# Side-chain replacements in a minibinder against a HupH domain protein

The target is the HupH hydrogenase expression protein C-terminal domain-containing protein from Thiotrichales.

Target sequence: MSLNAIPVHTETVATGNLRPVMHEIRQALSDLIVHGTHGMIDLHSLPFSPQEYAALDEFLGEGEIDLTLNVLGKTRLRESGYAGIWRIEHFDGNDKRIGYFIEIGHVPEILRSQCDDIKEGLAAMTTILAMEEDNNEDANT

Starting binder sequence: MLEEVKREFKTLEGFSLYEVIVHPIKLAIKLKRRLKYNGIDDKEGLKKAEEMFKKYLEEKIKNQ

Computed backbone of the complex, before any changes:
């Protein structure tokens, strides 16, 4: 019973990839603070065992933000227990994970409104408000 | 919409898996928003574009 409650020491540390990734994440977080540099680590591109994925996930922990985008498949964005470190997972139609990224930034870039999109929104809103004023003016006459 | 999606997918050759996933999603969101701005409700066209993106993305993953 107590052995199941204690995290098993994974042999994945012996493969040599888990700790280097942890240190890369720490360095990327430092770079975010010092230089404002956005970081991204493609876990899918690494020789990572299931045990190493589980160990990294346990290390990162869980934050308060968990989002799902249903655009061109399912993308799940989860805040880690460390501010500025985000899990980005993309799934195909069979719920198979086909992408897994660690993104280091104030907010995942996929959530950031692009400047040209914001400008388009302002123009559209301005047009609607101008039309509503014209309609109100016509209705009062 | 389908034409812009096809063009975007062609330009993704040589991009990382992250870019191949994230960039088309942002484009699809932008296109959906533009249709709403213009009062166009082209659900069928958007659905076909999403199916085409999904197919290309899965083929990209299988080939790498």
């Amino acid at each position: 019973m107590s052995l199941n409650a204690i995290p098993v020491h994974t042999e994945t540390v012996a493969t040599g990839n888990l700790r280097p990734v942890m240190h890369e994440i720490r360095q990327a977080l430092s770079d975010l603070i010092v230089h404002g540099t956005h970081g991204m680590i493609d876990l899918h591109s690494l020789p990572f065992s299931p045990q190493e994925y589980a160990a990294l996930d346990e290390f990162l922990g869980e934050g308060e933000i968990d989002l799902t985008l249903n655009v061109l498949g399912k993308t799940r964005l989860r805040e880690s227990g460390y501010a500025g470190i985000w899990r980005i997972e993309h799934f195909d139609g069979n719920d198979k994970r086909i992408g897994y990224f660690i993104e280091i930034g104030h907010v995942p870039e996929i959530l950031r409104s692009q400047c040209d999109d914001i400008k388009e929104g302002l123009a559209a809103m301005t047009t609607i408000l101008a039309m509503e004023e014209d309609n109100n003016e016509d209705a009062n006459t | 919409m389908l034409e812009e999606v096809k063009r975007e997918f062609k330009t993704l050759e040589g991009f990382s898996l992250y870019e191949v996933i994230v960039h088309p999603i942002k484009l699809a969101i932008k296109l959906k928003r533009r249709l709403k701005y213009n009062g166009i409700d082209d659900k069928e066209g958007l659905k076909k574009a999403e199916e085409m993106f999904k197919k290309y993305l899965e083929e990209k993953i299988k080939n790498q």

All structures and binding outcomes described here are computational predictions, and none comes from an assay.

## 1. p.Ile21Tyr

Variant p.Ile21Tyr behaved as a compromised binder in the prediction. Ile21, on the binder's second helix, had rested against the target's strand residues His90 and Phe101, and with tyrosine there the binder could not be placed reliably. The larger, hydroxyl-bearing ring probably did not fit that space. The starting design remained the parent sequence.

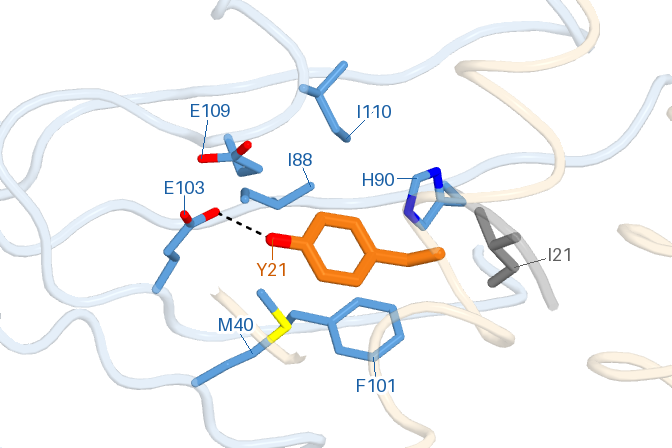
Close-up of p.Ile21Tyr, with the old side chain gray, the new one orange, and target residues including His90 and Phe101 blue. The close-ups each come from a single predicted structure, whose polar contacts are dashed; only those that persist from model to model count as bonds in the text.

## 2. p.Leu17Arg and p.Arg34Glu

For p.Leu17Arg with p.Arg34Glu, the predicted call was little change in binding. Binder position 17 exchanged a nonpolar contact with target Phe101 for a hydrogen bond to the backbone of target Ile98. At position 34, a salt bridge to target Glu120 became a close approach of like charges, although binder Lys30 now paired with that glutamate. The binder also lost hydrogen bonds from Tyr18 to target Glu103 and from Lys26 to the target Glu109 backbone, along with Ile25's contact with target Ile110. Gains and losses may have cancelled, and the parent sequence was kept.

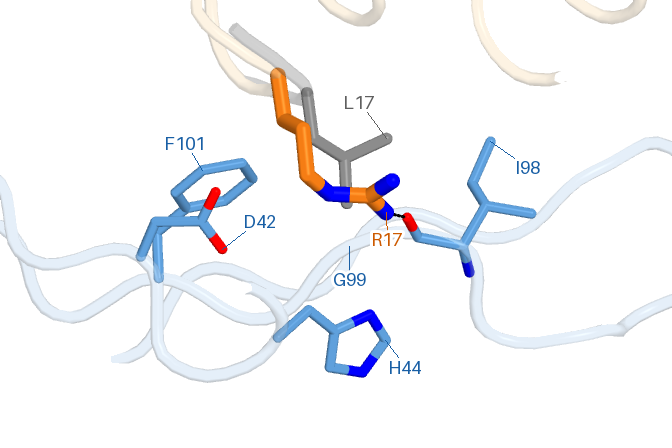
The p.Leu17Arg replacement beside target Ile98, Gly99 and Phe101.

## 3. p.Lys26Asp and p.Tyr37Gln

The computed effect of p.Lys26Asp with p.Tyr37Gln on binding was strongly negative. Binder Lys26 had hydrogen-bonded to the target's Glu109 backbone and leaned on its Ile110, while binder Tyr37 had covered Glu120, Gly121 and Ala124 on a target helix. No dependable complex emerged. Aspartate would bring negative charge to an acidic surface and glutamine would remove a broad ring, so either could have been responsible.

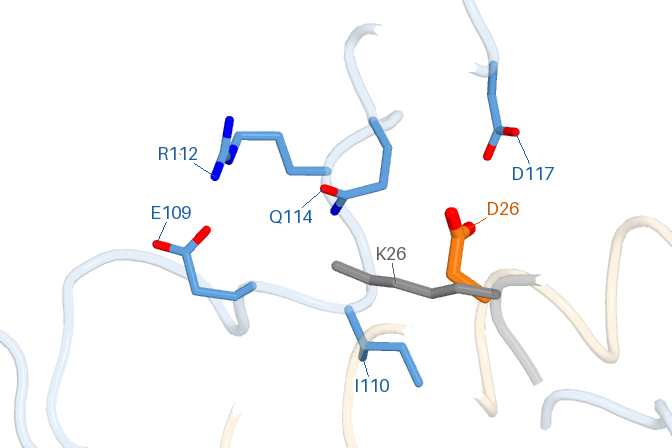
The p.Lys26Asp replacement with target Glu109, Ile110 and Asp117.

## 4. p.Ile21Tyr and p.Ile25Asn

With p.Ile21Tyr and p.Ile25Asn, the binder was expected to bind less tightly. Binder Ile25 had sat among target Val71, Leu72 and Ile110, a nonpolar setting ill suited to an amide. The variant's placement was uncertain, and since the tyrosine had already been unfavorable alone, the asparagine's share could not be judged.

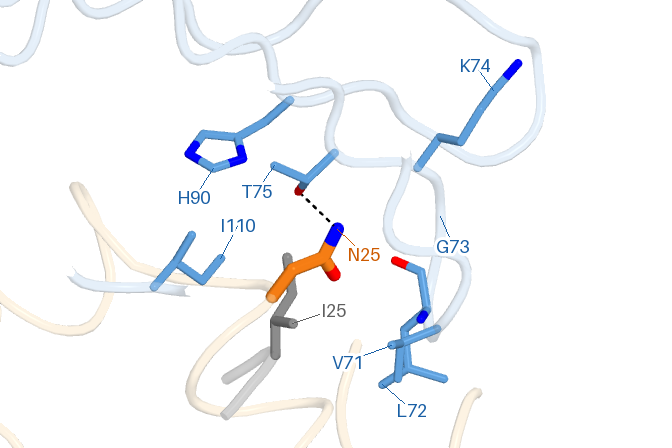
The p.Ile25Asn replacement among target Val71, Leu72 and Ile110.

## 5. p.Ile21Asn and p.Lys26Leu

Introduced together, p.Ile21Asn and p.Lys26Leu gave a lower predicted affinity. The model offered no trustworthy arrangement, leaving only the old contacts to reason from. Asparagine would present a small polar group to target His90 and Phe101, and a leucine side chain cannot donate lysine's hydrogen bond to the target Glu109 backbone. Either loss might have mattered.

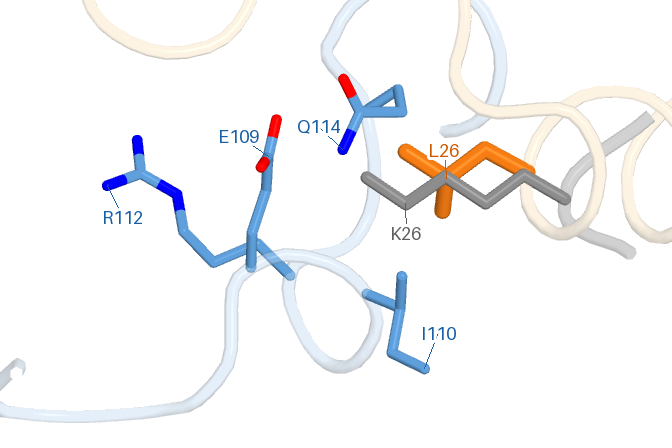
The p.Lys26Leu replacement near target Glu109, Ile110, Arg112 and Gln114.

## 6. p.Arg34Asn

In the p.Arg34Asn variant, the binder's modelled hold on the target was essentially unchanged. A hydrogen bond to target Glu120 took the place of the salt bridge, and binder Tyr37 lost its contact with that glutamate. The charge at position 34 thus seemed dispensable, in keeping with variant 2. The replacement was not carried forward.

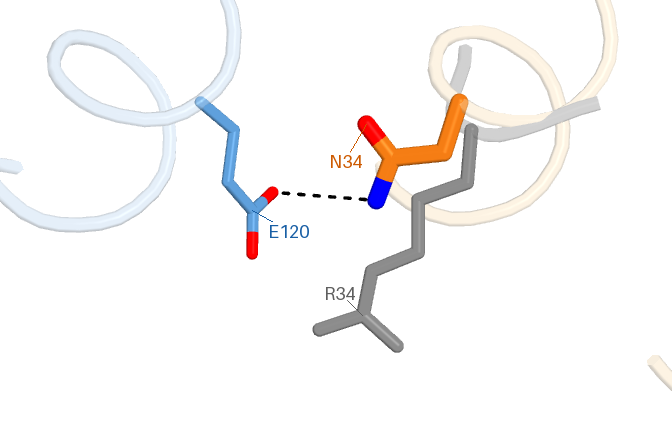
The p.Arg34Asn replacement opposite target Glu120.

## 7. p.Leu57Trp

Variant p.Leu57Trp was predicted to be an improved binder. On the binder's third helix, Leu57 had reached only target Ile98, whereas tryptophan spanned target Leu72, Asp92 and Ile98. Binder Ile21 also gained contact with Ile98.

This wider coverage apparently outweighed the losses: binder Ile25 parted from target Leu72, and the hydrogen bonds from binder Tyr18 to target Glu103 and from binder Lys26 to the target Glu109 backbone disappeared. The variant became the parent sequence.

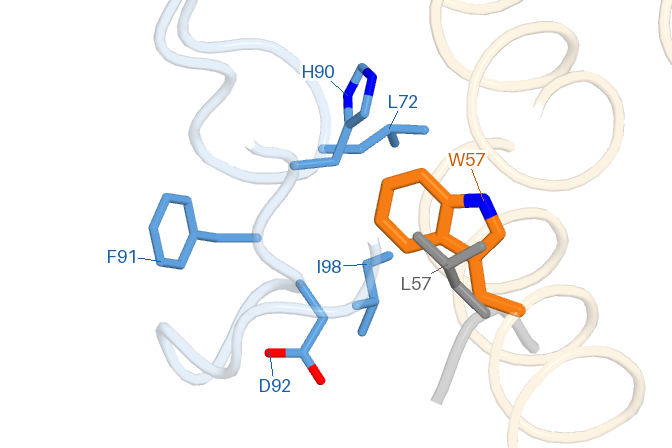
The p.Leu57Trp replacement with target Leu72, Asp92 and Ile98.

## 8. p.Tyr37Lys

The predicted call on p.Tyr37Lys was a large reduction in binding. The binder's tyrosine had lain over target Glu120, Gly121 and Ala124, and without it no convincing complex formed. Glycine leaves an open patch on a helix that a flat ring can cover well. A flexible lysine presumably could not do the same, despite the acidic residues nearby.

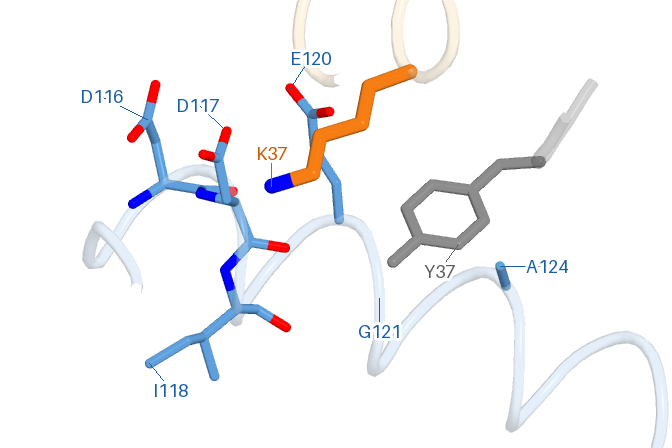
The p.Tyr37Lys variant laid onto the earlier design's pose, with target Glu120, Gly121 and Ala124.

## 9. p.Tyr18Arg and p.Arg33Met

Together, p.Tyr18Arg and p.Arg33Met had a severely negative effect on computed binding. Binder Tyr18 had nestled against target Met40 and Phe101, and binder Arg33 had formed a salt bridge with target Asp117. The variant could not be positioned with confidence. It put a charge at a nonpolar contact and removed one from an ion pair, and the two effects could not be separated.

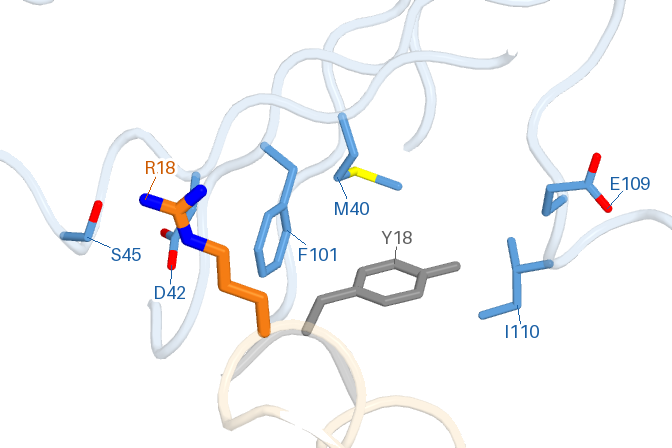
The variant carrying p.Tyr18Arg overlaid on the earlier design's pose, with target Met40, Asp42 and Phe101.

## 10. p.Ile61Leu

With p.Ile61Leu, the binder was expected to bind about as tightly as the parent sequence. Both isomers contacted target Ile98, suggesting that this site near the binder's C-terminus tolerated a change in branching. Ile61 was retained.

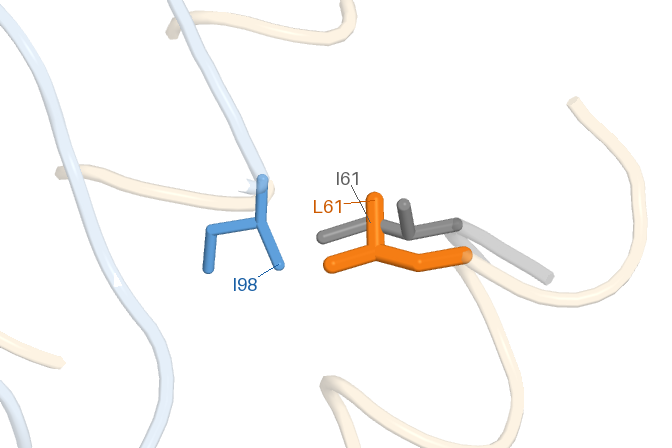
The p.Ile61Leu replacement beside target Ile98.

## 11. p.Ile25Leu

Introduced into the binder, p.Ile25Leu gave a greatly compromised predicted affinity. In the parent sequence, Ile25 had fitted against target Val71 and Ile110, but the leucine variant found no well-defined binding mode. Leucine is similarly hydrophobic and branches one carbon farther out, so this site probably depended on side-chain shape.

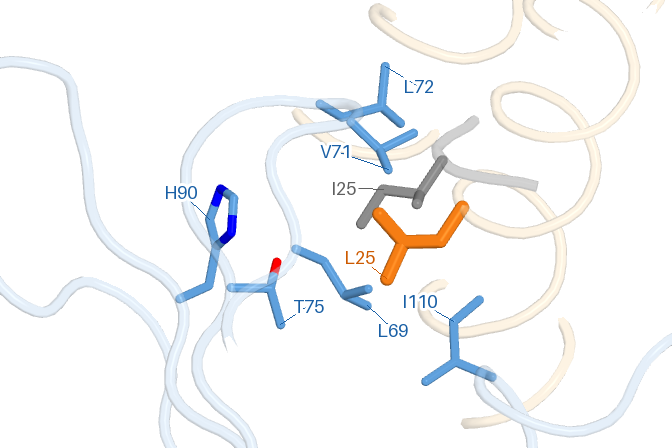
The p.Ile25Leu replacement among target Val71, Leu72, Thr75 and Ile110.

## 12. p.Pro24Leu and p.Lys26Phe

In the variant combining p.Pro24Leu and p.Lys26Phe, the modelled hold on the target was far weaker. Binder Pro24 had only grazed target Leu72, and binder Lys26 had only brushed target Ile110 and Gln114. Such light contacts did not explain so large a drop, and there was no reliable new structure to show which replacement was responsible.

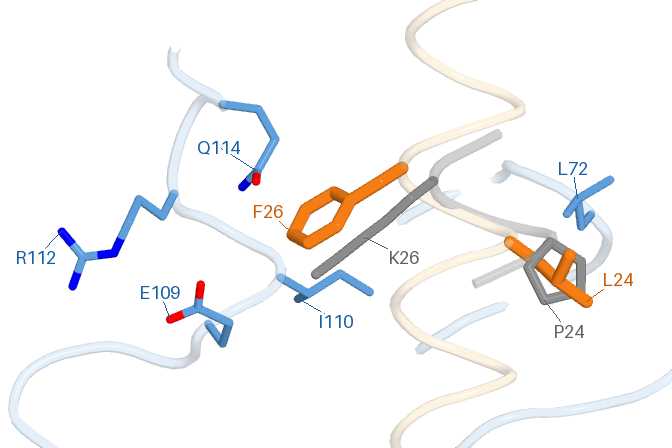
The p.Lys26Phe and p.Pro24Leu replacements with target Leu72, Ile110 and Gln114.

## 13. p.Lys26Thr

Variant p.Lys26Thr behaved as a poorer binder in the calculation. Threonine kept a marginal contact with target Ile110 but no longer reached target Gln114. Since the variants with aspartate, leucine or phenylalanine here had also fared badly, albeit alongside other replacements, lysine's length and positive charge near target Glu109 may have mattered more than its contacts suggested.

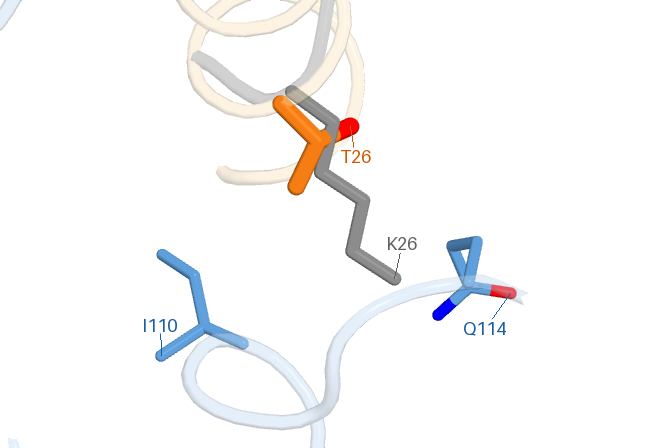
The p.Lys26Thr replacement near target Ile110 and Gln114.

## 14. p.Lys60Phe

For p.Lys60Phe, the prediction was reduced binding. Neither side chain made a persistent contact with the target. Elsewhere, binder Lys26 and Lys30 settled against target Ile110 and Asp117 respectively, while binder Glu50 left target Leu72. These shifts gave no clear explanation, and Lys60 stayed.

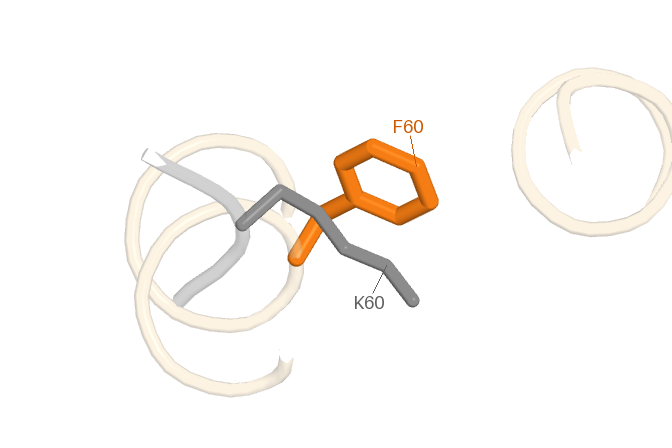
The p.Lys60Phe replacement, with the old binder laid onto the new pose and no target residue close enough to draw.

## 15. p.Phe15Lys and p.Lys30Arg

The predicted effect of p.Phe15Lys with p.Lys30Arg on binding was positive. Binder Lys30 had formed salt bridges with target Asp116 and Asp117. Arginine kept the Asp117 bridge and hydrogen-bonded to target Gln114, as suits a guanidinium group able to donate in several directions.

Position 15, in a binder loop, had no lasting target contact before or after, though lysine may have suited solvent better. Neither replacement was tested alone, and both entered the parent sequence.

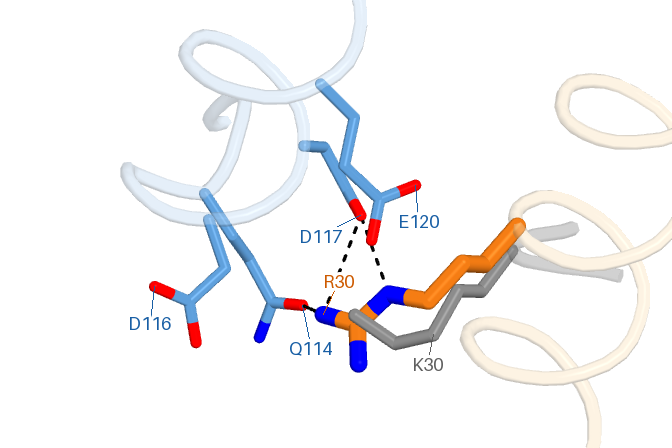
The p.Lys30Arg replacement with target Gln114, Asp116 and Asp117.

## 16. p.Phe53Met and p.Trp57Ile

With p.Phe53Met and p.Trp57Ile, the binder was expected to bind more tightly. Both new side chains still met target Leu72, although position 57 gave up target Asp92 and Ile98, and binder Ile21 also lost Ile98. In return, binder Ile25 regained Leu72, and binder Tyr18 lay against target Glu103 and recovered its hydrogen bond to it.

Tryptophan had been preferred to leucine while Phe53 was present, but slimming both positions together may have let the second helix seat better. The credit belonged to the pair, and both were carried forward.

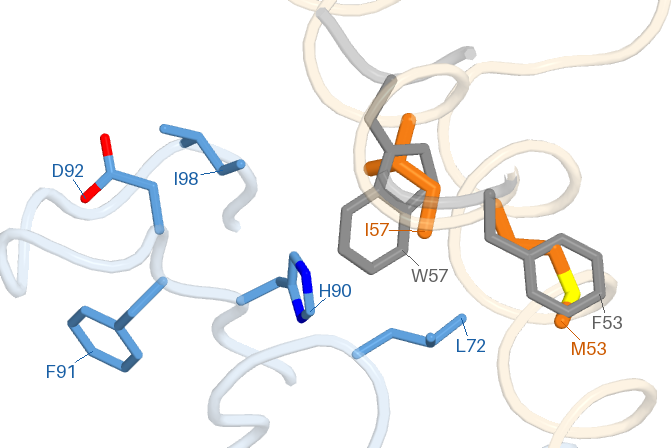
The p.Trp57Ile and p.Phe53Met replacements with target Leu72, Asp92 and Ile98.

## 17. p.Pro24Leu

Introduced alone, p.Pro24Leu improved the computed affinity. Leucine, like proline, only skimmed target Leu72, and binder Ile57 lost its contact with that residue, so the interface did not account for the gain. Proline lacks the backbone NH needed for helical hydrogen bonding, and replacing it may have steadied the second helix. This cast suspicion on p.Lys26Phe in variant 12, although the background had changed since then. Leu24 joined the parent sequence.

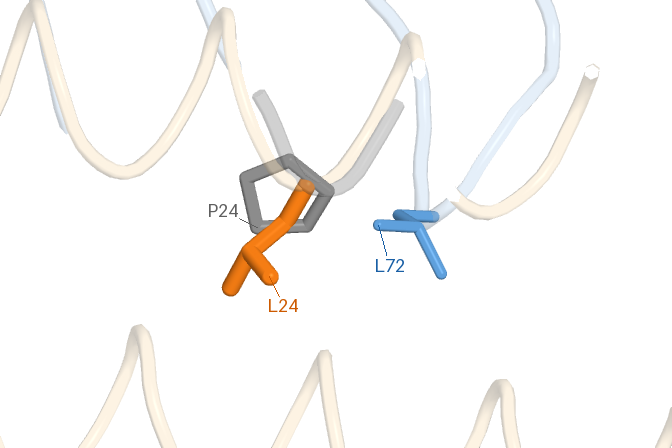
The p.Pro24Leu replacement beside target Leu72.

## 18. p.Ile25Tyr and p.Glu50Ser

In the variant with p.Ile25Tyr and p.Glu50Ser, the binder's predicted hold was weaker. Tyrosine kept target Val71 and Ile110 but exchanged target Leu72 for Thr75, and the short serine scarcely reached Leu72, against which binder Glu50 had rested. Both replacements reduced coverage of that loop leucine, a plausible cause, and neither was kept.

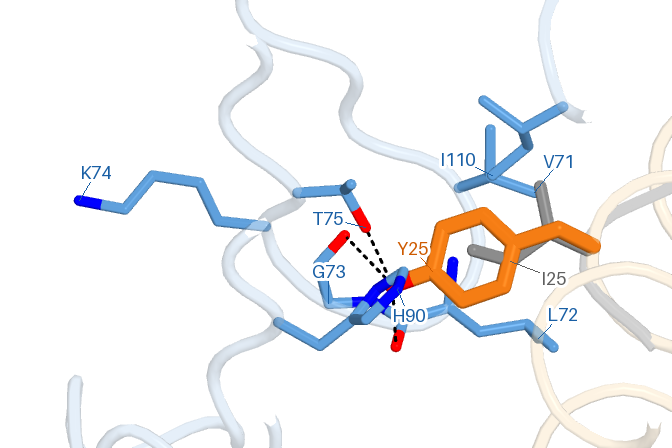
The p.Ile25Tyr replacement among target Val71, Leu72, Thr75 and Ile110.

## The resulting design and the target's preferences

Variant 17 was the best overall, with a confidently modelled interface and predicted binding far better than that of the starting design. Its net replacements were p.Phe15Lys, p.Pro24Leu, p.Lys30Arg, p.Phe53Met and p.Leu57Ile.

Final binder sequence: MLEEVKREFKTLEGKSLYEVIVHLIKLAIRLKRRLKYNGIDDKEGLKKAEEMMKKYIEEKIKNQ

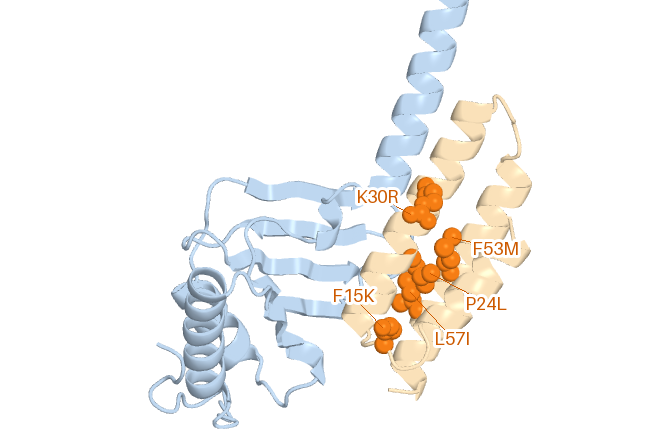
The whole final complex, with the target pale blue, the binder pale orange and the side chains that differ from the start as orange spheres.

The predictions favored a closely fitted nonpolar face on the binder's second helix. Its Leu17, Tyr18 and Ile21 covered the target's strand patch of Met40, His90 and Phe101, with Tyr18 also hydrogen-bonding to target Glu103. Binder Val22, Ile25, Ala28 and Ile29 met the target's Val71, Leu72 and Ile110. Isoleucine was preferred at positions 21 and 25, and the ring of Tyr37 over target Gly121.

On the polar side, the predictions favored long, basic side chains. Binder Lys26 ended up salt-bridged to target Glu109 and hydrogen-bonded to the target backbone at Glu109 and Arg112, while binder Arg30 engaged target Gln114 and Asp117. From the third helix, Glu50, Met53 and Lys54 surrounded target Leu72. Met53 with Ile57 did better than the aromatic pair, and leucine did better than proline at position 24. Binder positions 34 and 61 tolerated the replacements tried.

The changes to avoid, by these predictions, were bulky or polar residues at binder positions 21 and 25, even leucine at 25, and the loss of Lys26 or Tyr37. Replacing Tyr18 and Arg33 together was also unfavorable, as was phenylalanine at position 60.